The starting design was a nanobody (VHH) that sat with all three CDR loops against a helical patch and the neighboring loops of a tail fiber protein from Azospirillum. All the structures and outcomes described here were predicted by computation, and none was measured.

Target sequence: MLDSFFGQIALLAFDRVPKGFMKCEGQVLNYSIDKKFIPLYSLIGNRFGGNSARHEFNLPDLRGKSPVPEMCYMICVDGIYPEFDH

Starting nanobody: QVQLQESGGGSVQAGGSLRLSCVASGSTSLILLMDWYRQAPGKQRELVAGIFVNDGTNYGDFVKGRFTISRDNAKNTVYLQMDSLKPEDTAVYYCAAYRLNPSYELEPYWGHGTQVTVSS

Co-folded model of the target and the binder:
């Protein structure tokens, strides 16, 4: 079975959002209001912006970046945590 | 299971400094965030500082630059350096850790607390 990693980007040929994903539209998330975002924040931090003093971080904004206009980038916000050496 | 042991509390005069330590033991590999909270008698528990596995930090508004959180990954230890202490900082200070369980749900663990008393 294939599971997605937190932070994994998928390019889909459709725009219905799979469970555990969000569209990559630069949304502001708050890990203090919704602690389910803590694993994603621990991986991506504020690399796409956000006000860390308010416990906010941004998803990437990939609108208009797909190779075909009908395709849609999505990011896993509820998945498995990747293992790293060290 | 994660066990947390705080140390470094005690009594100090206003304007003084203390350094708290929190050592994590047990299943520590998926701890994503370690926090310090404090609770004074009759008050709600409030966030003092937190440090993420990616080294991101946050602080409660009342800290105003007086406290610094840091960690030593080799020792599974987080530190809270508290400078310019005020009587209002008198409280029990608790270490908390948030760890992913096997279902990738975040679970909190709490230490027993260490007393900090600041005299005027």
């Amino acid at each position: 079975m294939l599971d997605s990693f937190f932070g994994q980007i998928a390019l889909l040929a459709f725009d219905r959002v799979p469970k555990g994903f969000m569209k990559c539209e630069g949304q502001v998330l708050n890990y203090s209001i919704d602690k389910k975002f803590i694993p994603l924040y621990s991986l991506i931090g504020n690399r796409f912006g956000g006000n860390s003093a308010r416990h906010e971080f941004n998803l990437p904004d990939l609108r208009g970046k797909s190779p075909v206009p009908e395709m849609c980038y999505m990011i896993c916000v509820d998945g498995i945590y990747p293992e790293f050496d060290h | 299971q994660v066990q947390l042991q705080e140390s470094g509390g005690g009594s100090v005069q206003a304007g003084g400094s203390l350094r708290l330590s929190c050592v994590a033991s047990g299943s520590t590999s998926l701890i994503l965030l370690m926090d310090w909270y404090r609770q004074a008698p009759g008050k709600q528990r409030e966030l003092v500082a937190g440090i993420f596995v990616n080294d991101g930090t946050n602080y409660g508004d009342f800290v105003k630059g007086r406290f610094t959180i840091s960690r030593d990954n080799a020792k599974n230890t987080v530190y809270l350096q508290m400078d310019s202490l005020k009587p209002e900082d008198t409280a029990v200070y608790y270490c908390a850790a948030y760890r992913l369980n096997p279902s990738y749900e975040l679970e909190p663990y709490w230490g027993h607390g260490t007393q900090v008393t600041v005299s005027s």

Residues are numbered sequentially along each chain, not by an antibody scheme. In CDR1, Leu32 lay against target Pro39 and Tyr81, and Leu33 against target Ile38. In CDR2, Phe52 rested on target Tyr31, Ile38 and Tyr41, Asn54 hydrogen-bonded to the target backbone at Tyr41 and Ser42, and Asn58 bonded to target Tyr31 while touching target His55. From CDR3, Leu100 reached target Pro39 and Tyr81, Tyr104 covered target Ile80 and Tyr81, and Leu106 met target Ile38.

## Mutant 1: CDR2 and CDR3

Gly56Asp/Tyr104Gln left computed binding about the same. Gly56 had made no lasting contact, whereas the aspartate lay against target Tyr41 and hydrogen-bonded to it. Gln104 stayed on target Ile80 but traded packing on target Tyr81 for a bond to that residue's backbone. The new bonds may only have repaid the cost of taking polar groups out of water. The starting sequence remained the working design.

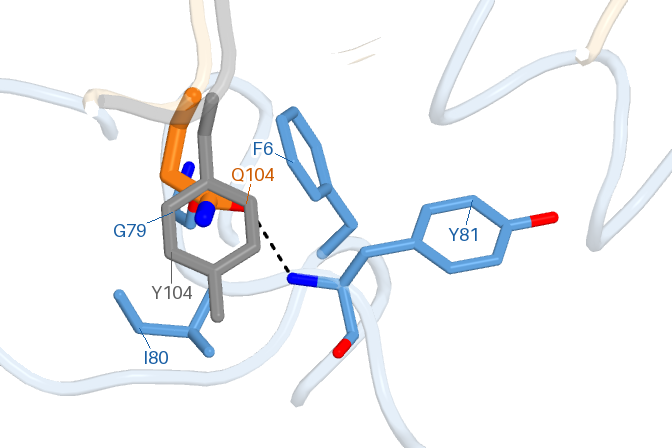
Tyr104Gln is shown with the old side chain in gray, the new one in orange, and target Phe6, Gly79, Ile80 and Tyr81 in blue. Each close-up shows one of several predicted models, with close polar atoms joined by dashes; only those that persist from model to model count as bonds in the text.

## Mutant 2: position 56

With Gly56Leu, predicted affinity increased. The leucine gave CDR2 a side chain to lay against target Tyr41, although binder Asn54 lost its bond to that residue's backbone. Covering an aromatic ring with a nonpolar group was probably worth more than the lost bond. Leu56 entered the working design.

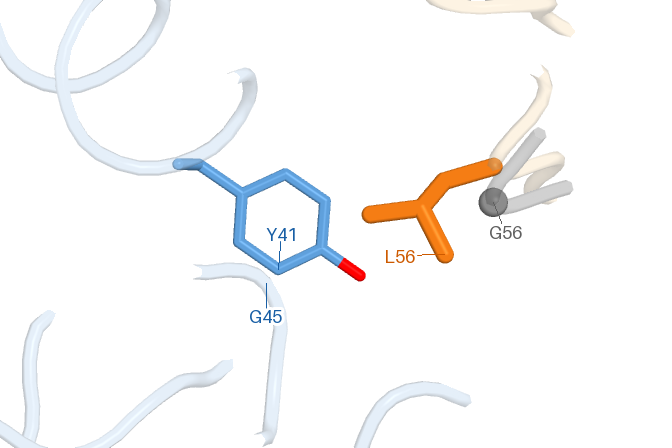
Gly56Leu is shown beside target Tyr41 and Gly45.

## Mutant 3: all three loops

Leu32His/Leu56Ile/Tyr98Trp was strongly disfavored by the calculation. In the working design, Leu32 had touched target Pro39 and Tyr81, Leu56 target Tyr41, and Tyr98 target Lys35. The mutant could not be placed reliably, so there were no new contacts to compare. A polar histidine may have suited the nonpolar site of Leu32 poorly, but the three swaps could not be separated.

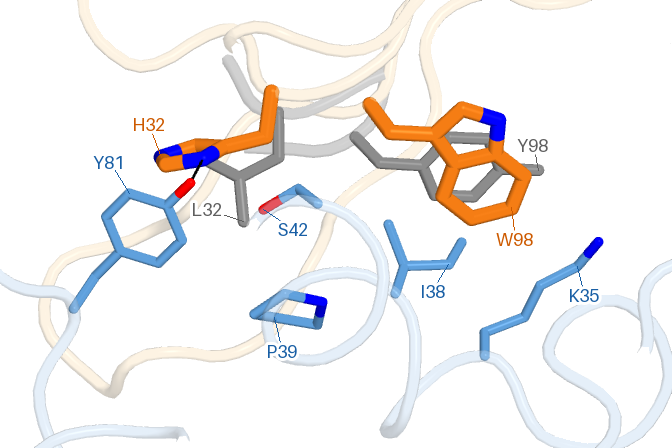
Leu32His and Tyr98Trp appear with target Lys35, Ile38, Pro39 and Tyr81.

## Mutant 4: position 104

Tyr104Gln alone was predicted to be harmless, with no clear gain. The glutamine again kept contact with target Ile80 and bonded to the backbone of target Tyr81, while binder Leu106 slipped off target Lys35. Aromatic packing and a backbone hydrogen bond seemed roughly interchangeable here. The working design kept its tyrosine.

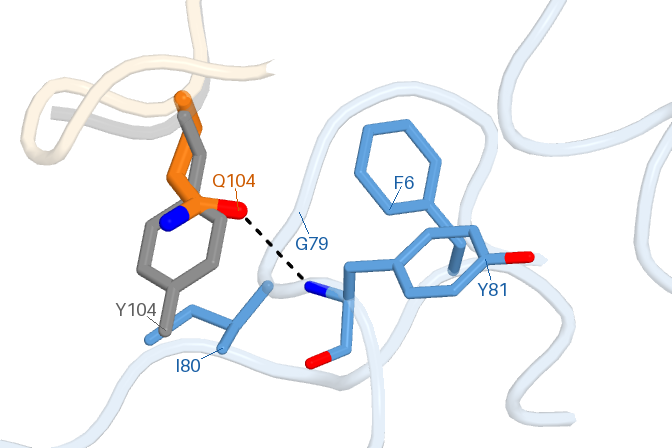
Tyr104Gln is drawn with target Phe6, Gly79, Ile80 and Tyr81.

## Mutant 5: two leucines

Computed binding went down sharply with Leu32Lys/Leu106Ile. Lys32 still reached target Tyr81 but lost target Pro39, and Ile106 touched target Ile38 and Pro39 where the leucine had touched target Lys35 and Ile38. Placing a charge against proline and tyrosine rings was a plausible cost, though this pair alone could not establish it. Neither swap was adopted.

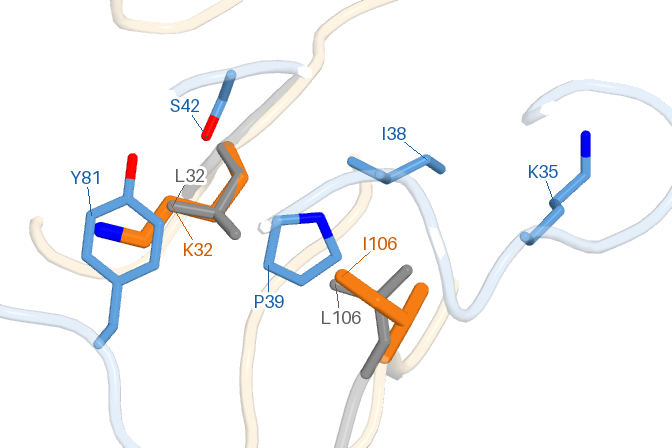
Leu32Lys and Leu106Ile are shown near target Lys35, Ile38, Pro39 and Tyr81.

## Mutant 6: position 98

Tyr98Trp made little difference to predicted affinity. The larger ring in CDR3 kept the contact with target Lys35 and extended to target Ile38. That added reach brought no evident benefit, and the working design stayed as it was.

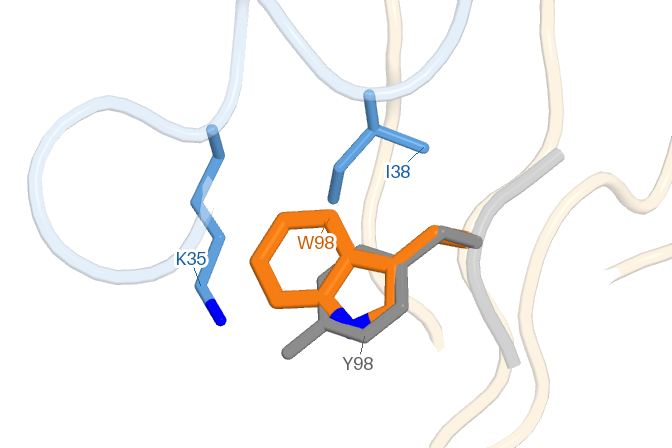
Tyr98Trp appears beside target Lys35 and Ile38.

## Mutant 7: a pair in CDR3

Tyr98Trp/Leu106Ile was expected to be a stronger binder. Trp98 again spanned target Lys35 and Ile38, Ile106 touched those same residues just as the leucine had, and binder Leu32 gained contact with target Ile38. Since tryptophan alone had been neutral, the isoleucine made the difference, at least alongside Trp98. Its branch close to the backbone may have let these side chains fit more snugly around the target helix. The result also pointed toward Lys32 as the likelier trouble in mutant 5. Both swaps were carried forward.

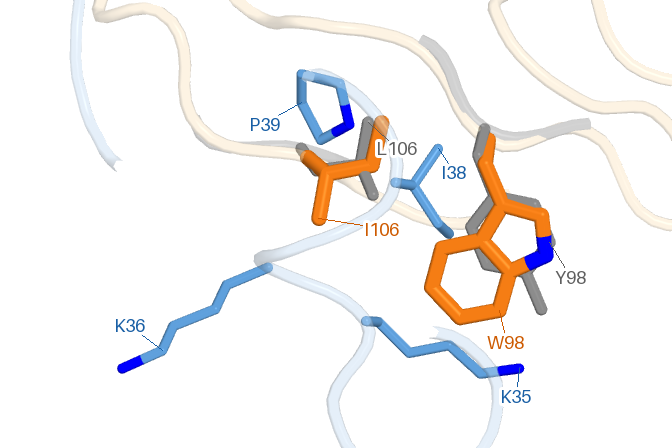
Tyr98Trp and Leu106Ile are drawn with target Lys35, Lys36, Ile38 and Pro39.

## Mutant 8: positions 56, 58 and 104

The calculation favored Leu56Asp/Asn58Phe/Tyr104Gln. Asp56 preserved the packing on target Tyr41 and added a hydrogen bond to it. Phe58 gave up the asparagine's bond to target Tyr31 but set a ring against that residue and target His55. Gln104 lay along target Gly79 and Ile80 and exchanged packing on target Tyr81 for a backbone bond. Meanwhile, binder Asn54 lost its hold on target Ser42.

Phenylalanine against aromatic neighbors was an attractive explanation, because the other two swaps had brought no gain in mutant 1. It was not tested alone, however, so the credit belonged to the combination. All three joined the working design.

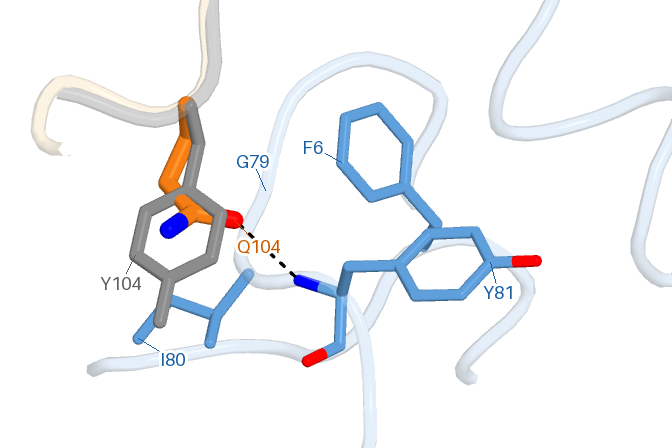
Tyr104Gln is shown among target Phe6, Gly79, Ile80 and Tyr81.

## Mutant 9: positions 52 and 56

Phe52Met/Asp56Trp was predicted to be very harmful. Phe52 had bridged target Tyr31, Ile38 and Tyr41, whereas methionine reached only target Tyr41 and Ser42. Trp56 left target Tyr41 for target Leu43, Ile44 and Gly45. Other contacts formed, but the backbone bond from binder Tyr59 to target His55 disappeared. Removing a central ring while adding bulk nearby probably spoiled the fit of CDR2, and the pair was dropped.

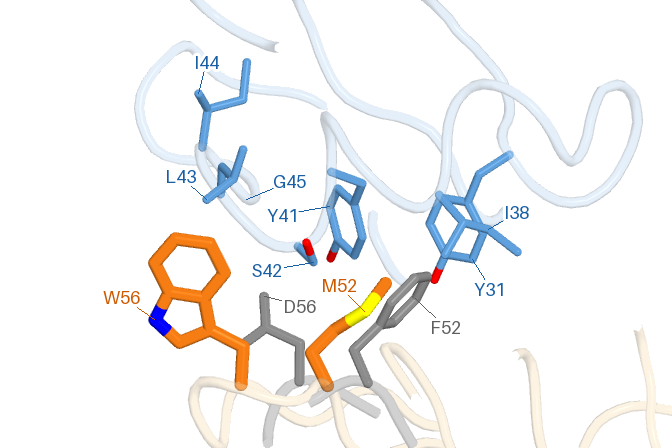
Phe52Met and Asp56Trp appear with target Tyr31, Ile38 and the stretch from Tyr41 to Gly45.

## Mutant 10: positions 54 and 59

Predicted affinity decreased with Asn54Ser/Tyr59Leu. Asn54 had only grazed target Tyr41, Ser42 and Gly45, and the serine just brushed target Ser42. Leu59 retained the backbone bond to target His55. These small changes in contact did not explain the loss, and neither swap was kept.

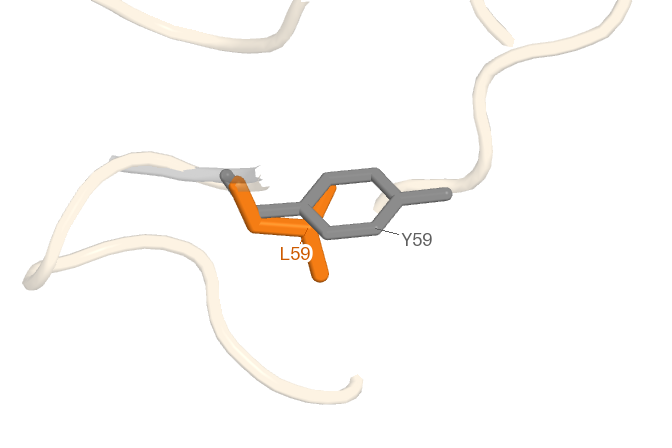
Tyr59Leu is shown with no target residue near enough to be drawn.

## Mutant 11: CDR1 and position 56

Leu32Ile/Leu33Trp/Asp56Lys was expected to be a much weaker binder. Ile32 held target Tyr81 but lost target Ile38 and Pro39, while Trp33 stayed on target Ile38. Lys56 lay against target Tyr41 and Asn46 without the aspartate's hydrogen bond. The whole nanobody shifted, separating Phe52 from target Ile38 and Phe58 from target Tyr31, and breaking a bond from framework Tyr37 to target Lys35. A reshaped, bulkier CDR1 may have displaced it, although the charge reversal could also have contributed. The working design was unchanged.

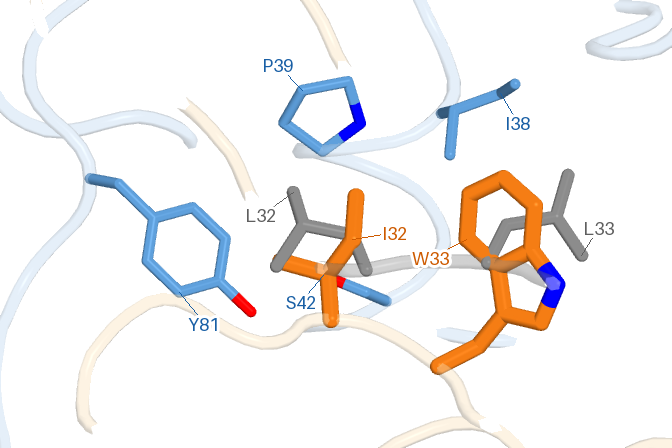
Leu32Ile and Leu33Trp are drawn beside target Ile38, Pro39, Ser42 and Tyr81.

## Mutant 12: position 35

Asp35Trp sent computed binding steeply down. The binder's aspartate, at the end of CDR1, had only skimmed target Lys35, and the tryptophan found no stable partner. Binder Tyr37 and Tyr59 lost their bonds to target Lys35 and His55, respectively, and new contacts from binder Leu30 and Asn54 did not compensate. The small acid may have offered the lysine both room and a complementary charge despite so little direct contact. Asp35 was retained.

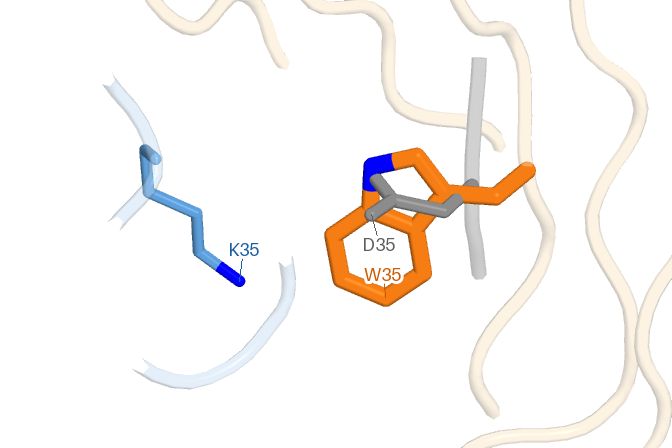
Asp35Trp in the binder is shown with Lys35 of the target.

## Mutant 13: three sites in CDR1

The calculation heavily disfavored Leu32Asp/Leu33Arg/Asp35Ala. No trustworthy binding arrangement emerged, so the cause could only be inferred. Between them, the leucines had covered target Ile38, Pro39 and Tyr81, a surface poorly suited to charged replacements, and the alanine removed the acid near target Lys35. All three swaps were discarded.

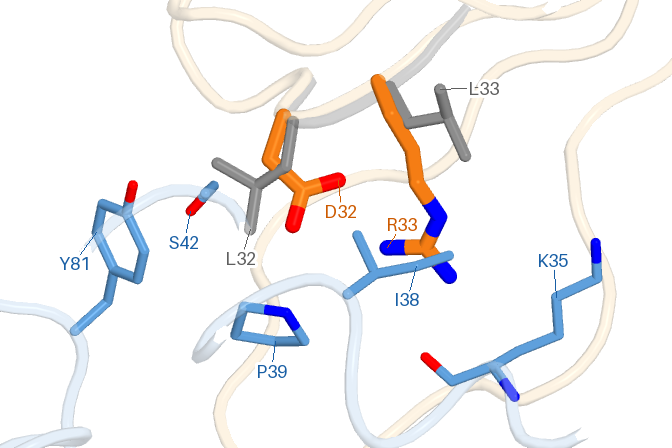
Leu32Asp and Leu33Arg, laid onto the working design's pose, appear with target Lys35, Ile38, Pro39 and Tyr81.

## Mutant 14: positions 58, 59 and 100

Phe58Tyr/Tyr59Trp/Leu100Ala greatly decreased predicted affinity. Each position kept its partners: Tyr58 lay on target Tyr31 and His55, the Trp59 backbone bonded to target His55, and Ala100 touched target Tyr81. Binder Gln104, however, lost its bond to the backbone of target Tyr81. Shortening Leu100 may have loosened that part of CDR3, but the contacts explained so large a drop only partly. The mutant was set aside.

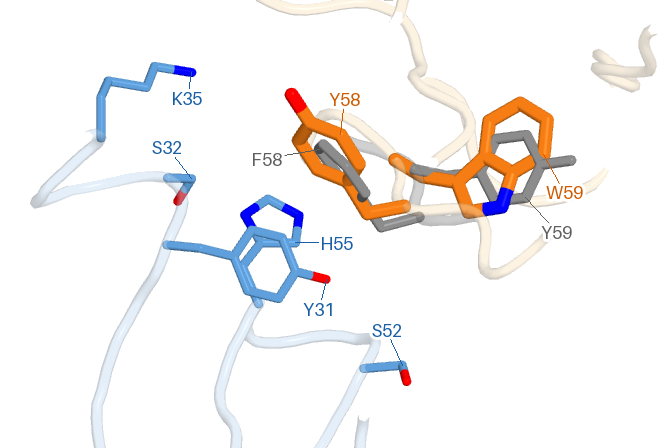
Phe58Tyr and Tyr59Trp are shown with target Tyr31, Ser32, Lys35, Ser52 and His55.

## Mutant 15: positions 56, 98 and 104

Asp56Arg/Trp98Tyr/Gln104His was predicted to do considerable harm. Arg56 touched target Tyr41 without hydrogen-bonding to it, and Tyr98 kept the tryptophan's partners. His104 lost target Ile80 and the bond to target Tyr81, making only glancing contact with target Asp78 and Gly79. Binder Tyr37, Phe52 and Tyr59 also lost interactions. Weakening CDR2 and CDR3 together probably unsettled the interface, and nothing was carried forward.

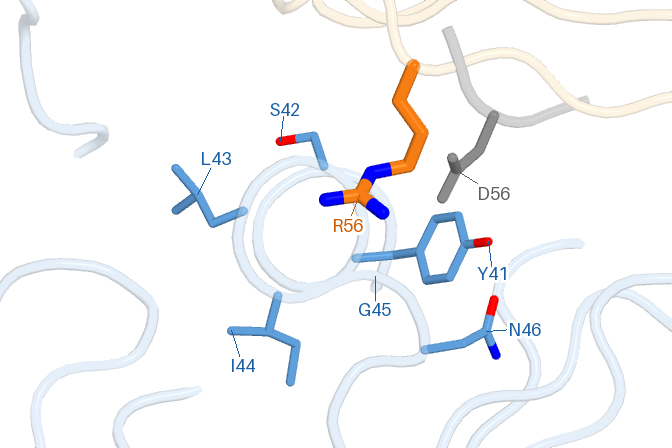
Asp56Arg is drawn with the target segment from Tyr41 to Asn46.

## Mutant 16: position 106

With Ile106Tyr, computed binding fell a long way. The tyrosine held target Ile38 but lost target Lys35. Binder Leu32 also came away from target Ile38, and binder Tyr37 and Tyr59 lost their hydrogen bonds to the target. A site that had accepted leucine and isoleucine was apparently too tight for a long, rigid ring. Ile106 stayed.

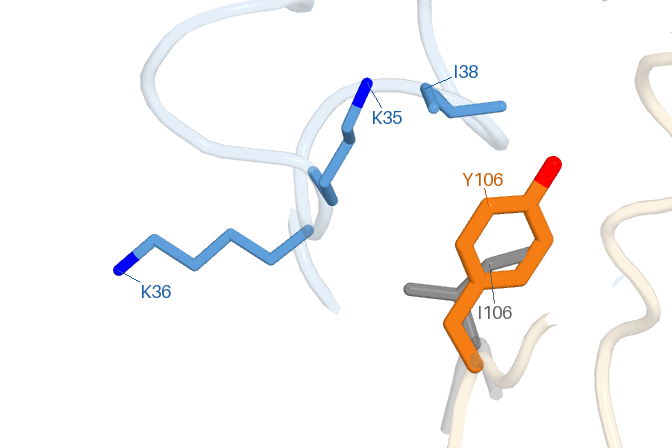
Ile106Tyr appears beside target Lys35, Lys36 and Ile38.

## Mutant 17: positions 56 and 59

Asp56Asn/Tyr59Leu was expected to bind far more weakly. Asn56 reproduced the aspartate's packing and hydrogen bond with target Tyr41, but Leu59 lost the backbone bond to target His55 and only brushed it and target Ala53. Binder Asn54 regained its bonds to the target backbone, to no avail. Tyr59Leu had now appeared in two disfavored mutants, which cast suspicion on it, although the missing charge at position 56 could also have mattered. Neither swap was kept.

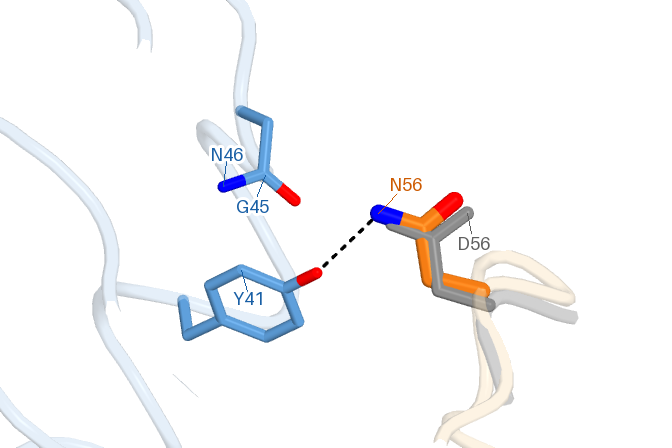
Asp56Asn is shown near target Tyr41, Gly45 and Asn46.

## The resulting design

Mutant 8 was the best design overall, with predicted binding far stronger than at the start. It differed from the starting nanobody by Gly56Asp/Asn58Phe/Tyr98Trp/Tyr104Gln/Leu106Ile, and its interface was modelled with confidence.

Final sequence: QVQLQESGGGSVQAGGSLRLSCVASGSTSLILLMDWYRQAPGKQRELVAGIFVNDDTFYGDFVKGRFTISRDNAKNTVYLQMDSLKPEDTAVYYCAAWRLNPSQEIEPYWGHGTQVTVSS

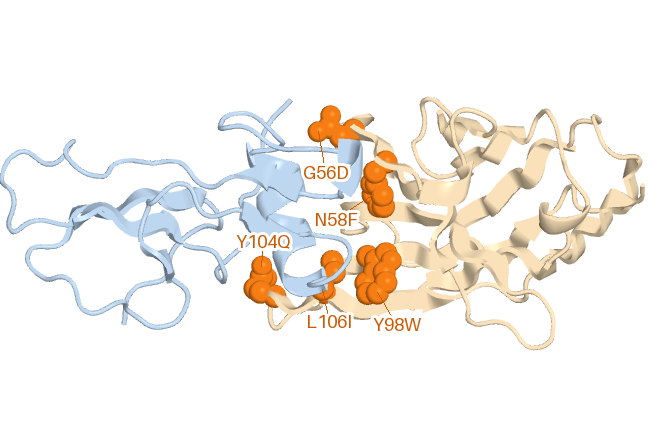
The whole final complex is shown with the target in pale blue, the binder in pale orange, and side chains that differ from the start as orange spheres.

## What this target wanted

The predictions favored closely fitted, nonpolar cover for target Ile38, Pro39 and Tyr81, supplied by binder Leu32, Leu33 and Leu100, with Trp98 and Ile106 as a pair. Binder Phe52 and Phe58 matched the aromatic surface of target Tyr31, Tyr41 and His55. At binder position 56, a modest side chain facing target Tyr41 did well, whether leucine alone or aspartate in combination, and position 104 accepted tyrosine or glutamine. Binder Asp35 and Tyr37 gave target Lys35 polar company, and the backbone of binder Tyr59 held target His55.

The clearest things to avoid were bulky rings at binder positions 35 and 106, each strongly disfavored as a single swap. On the less direct evidence of combined swaps, the predictions also argued against polar or charged replacements for the binder's Leu32 and Leu33, large or positive residues at position 56, and giving up Phe52, Tyr59 or Leu100.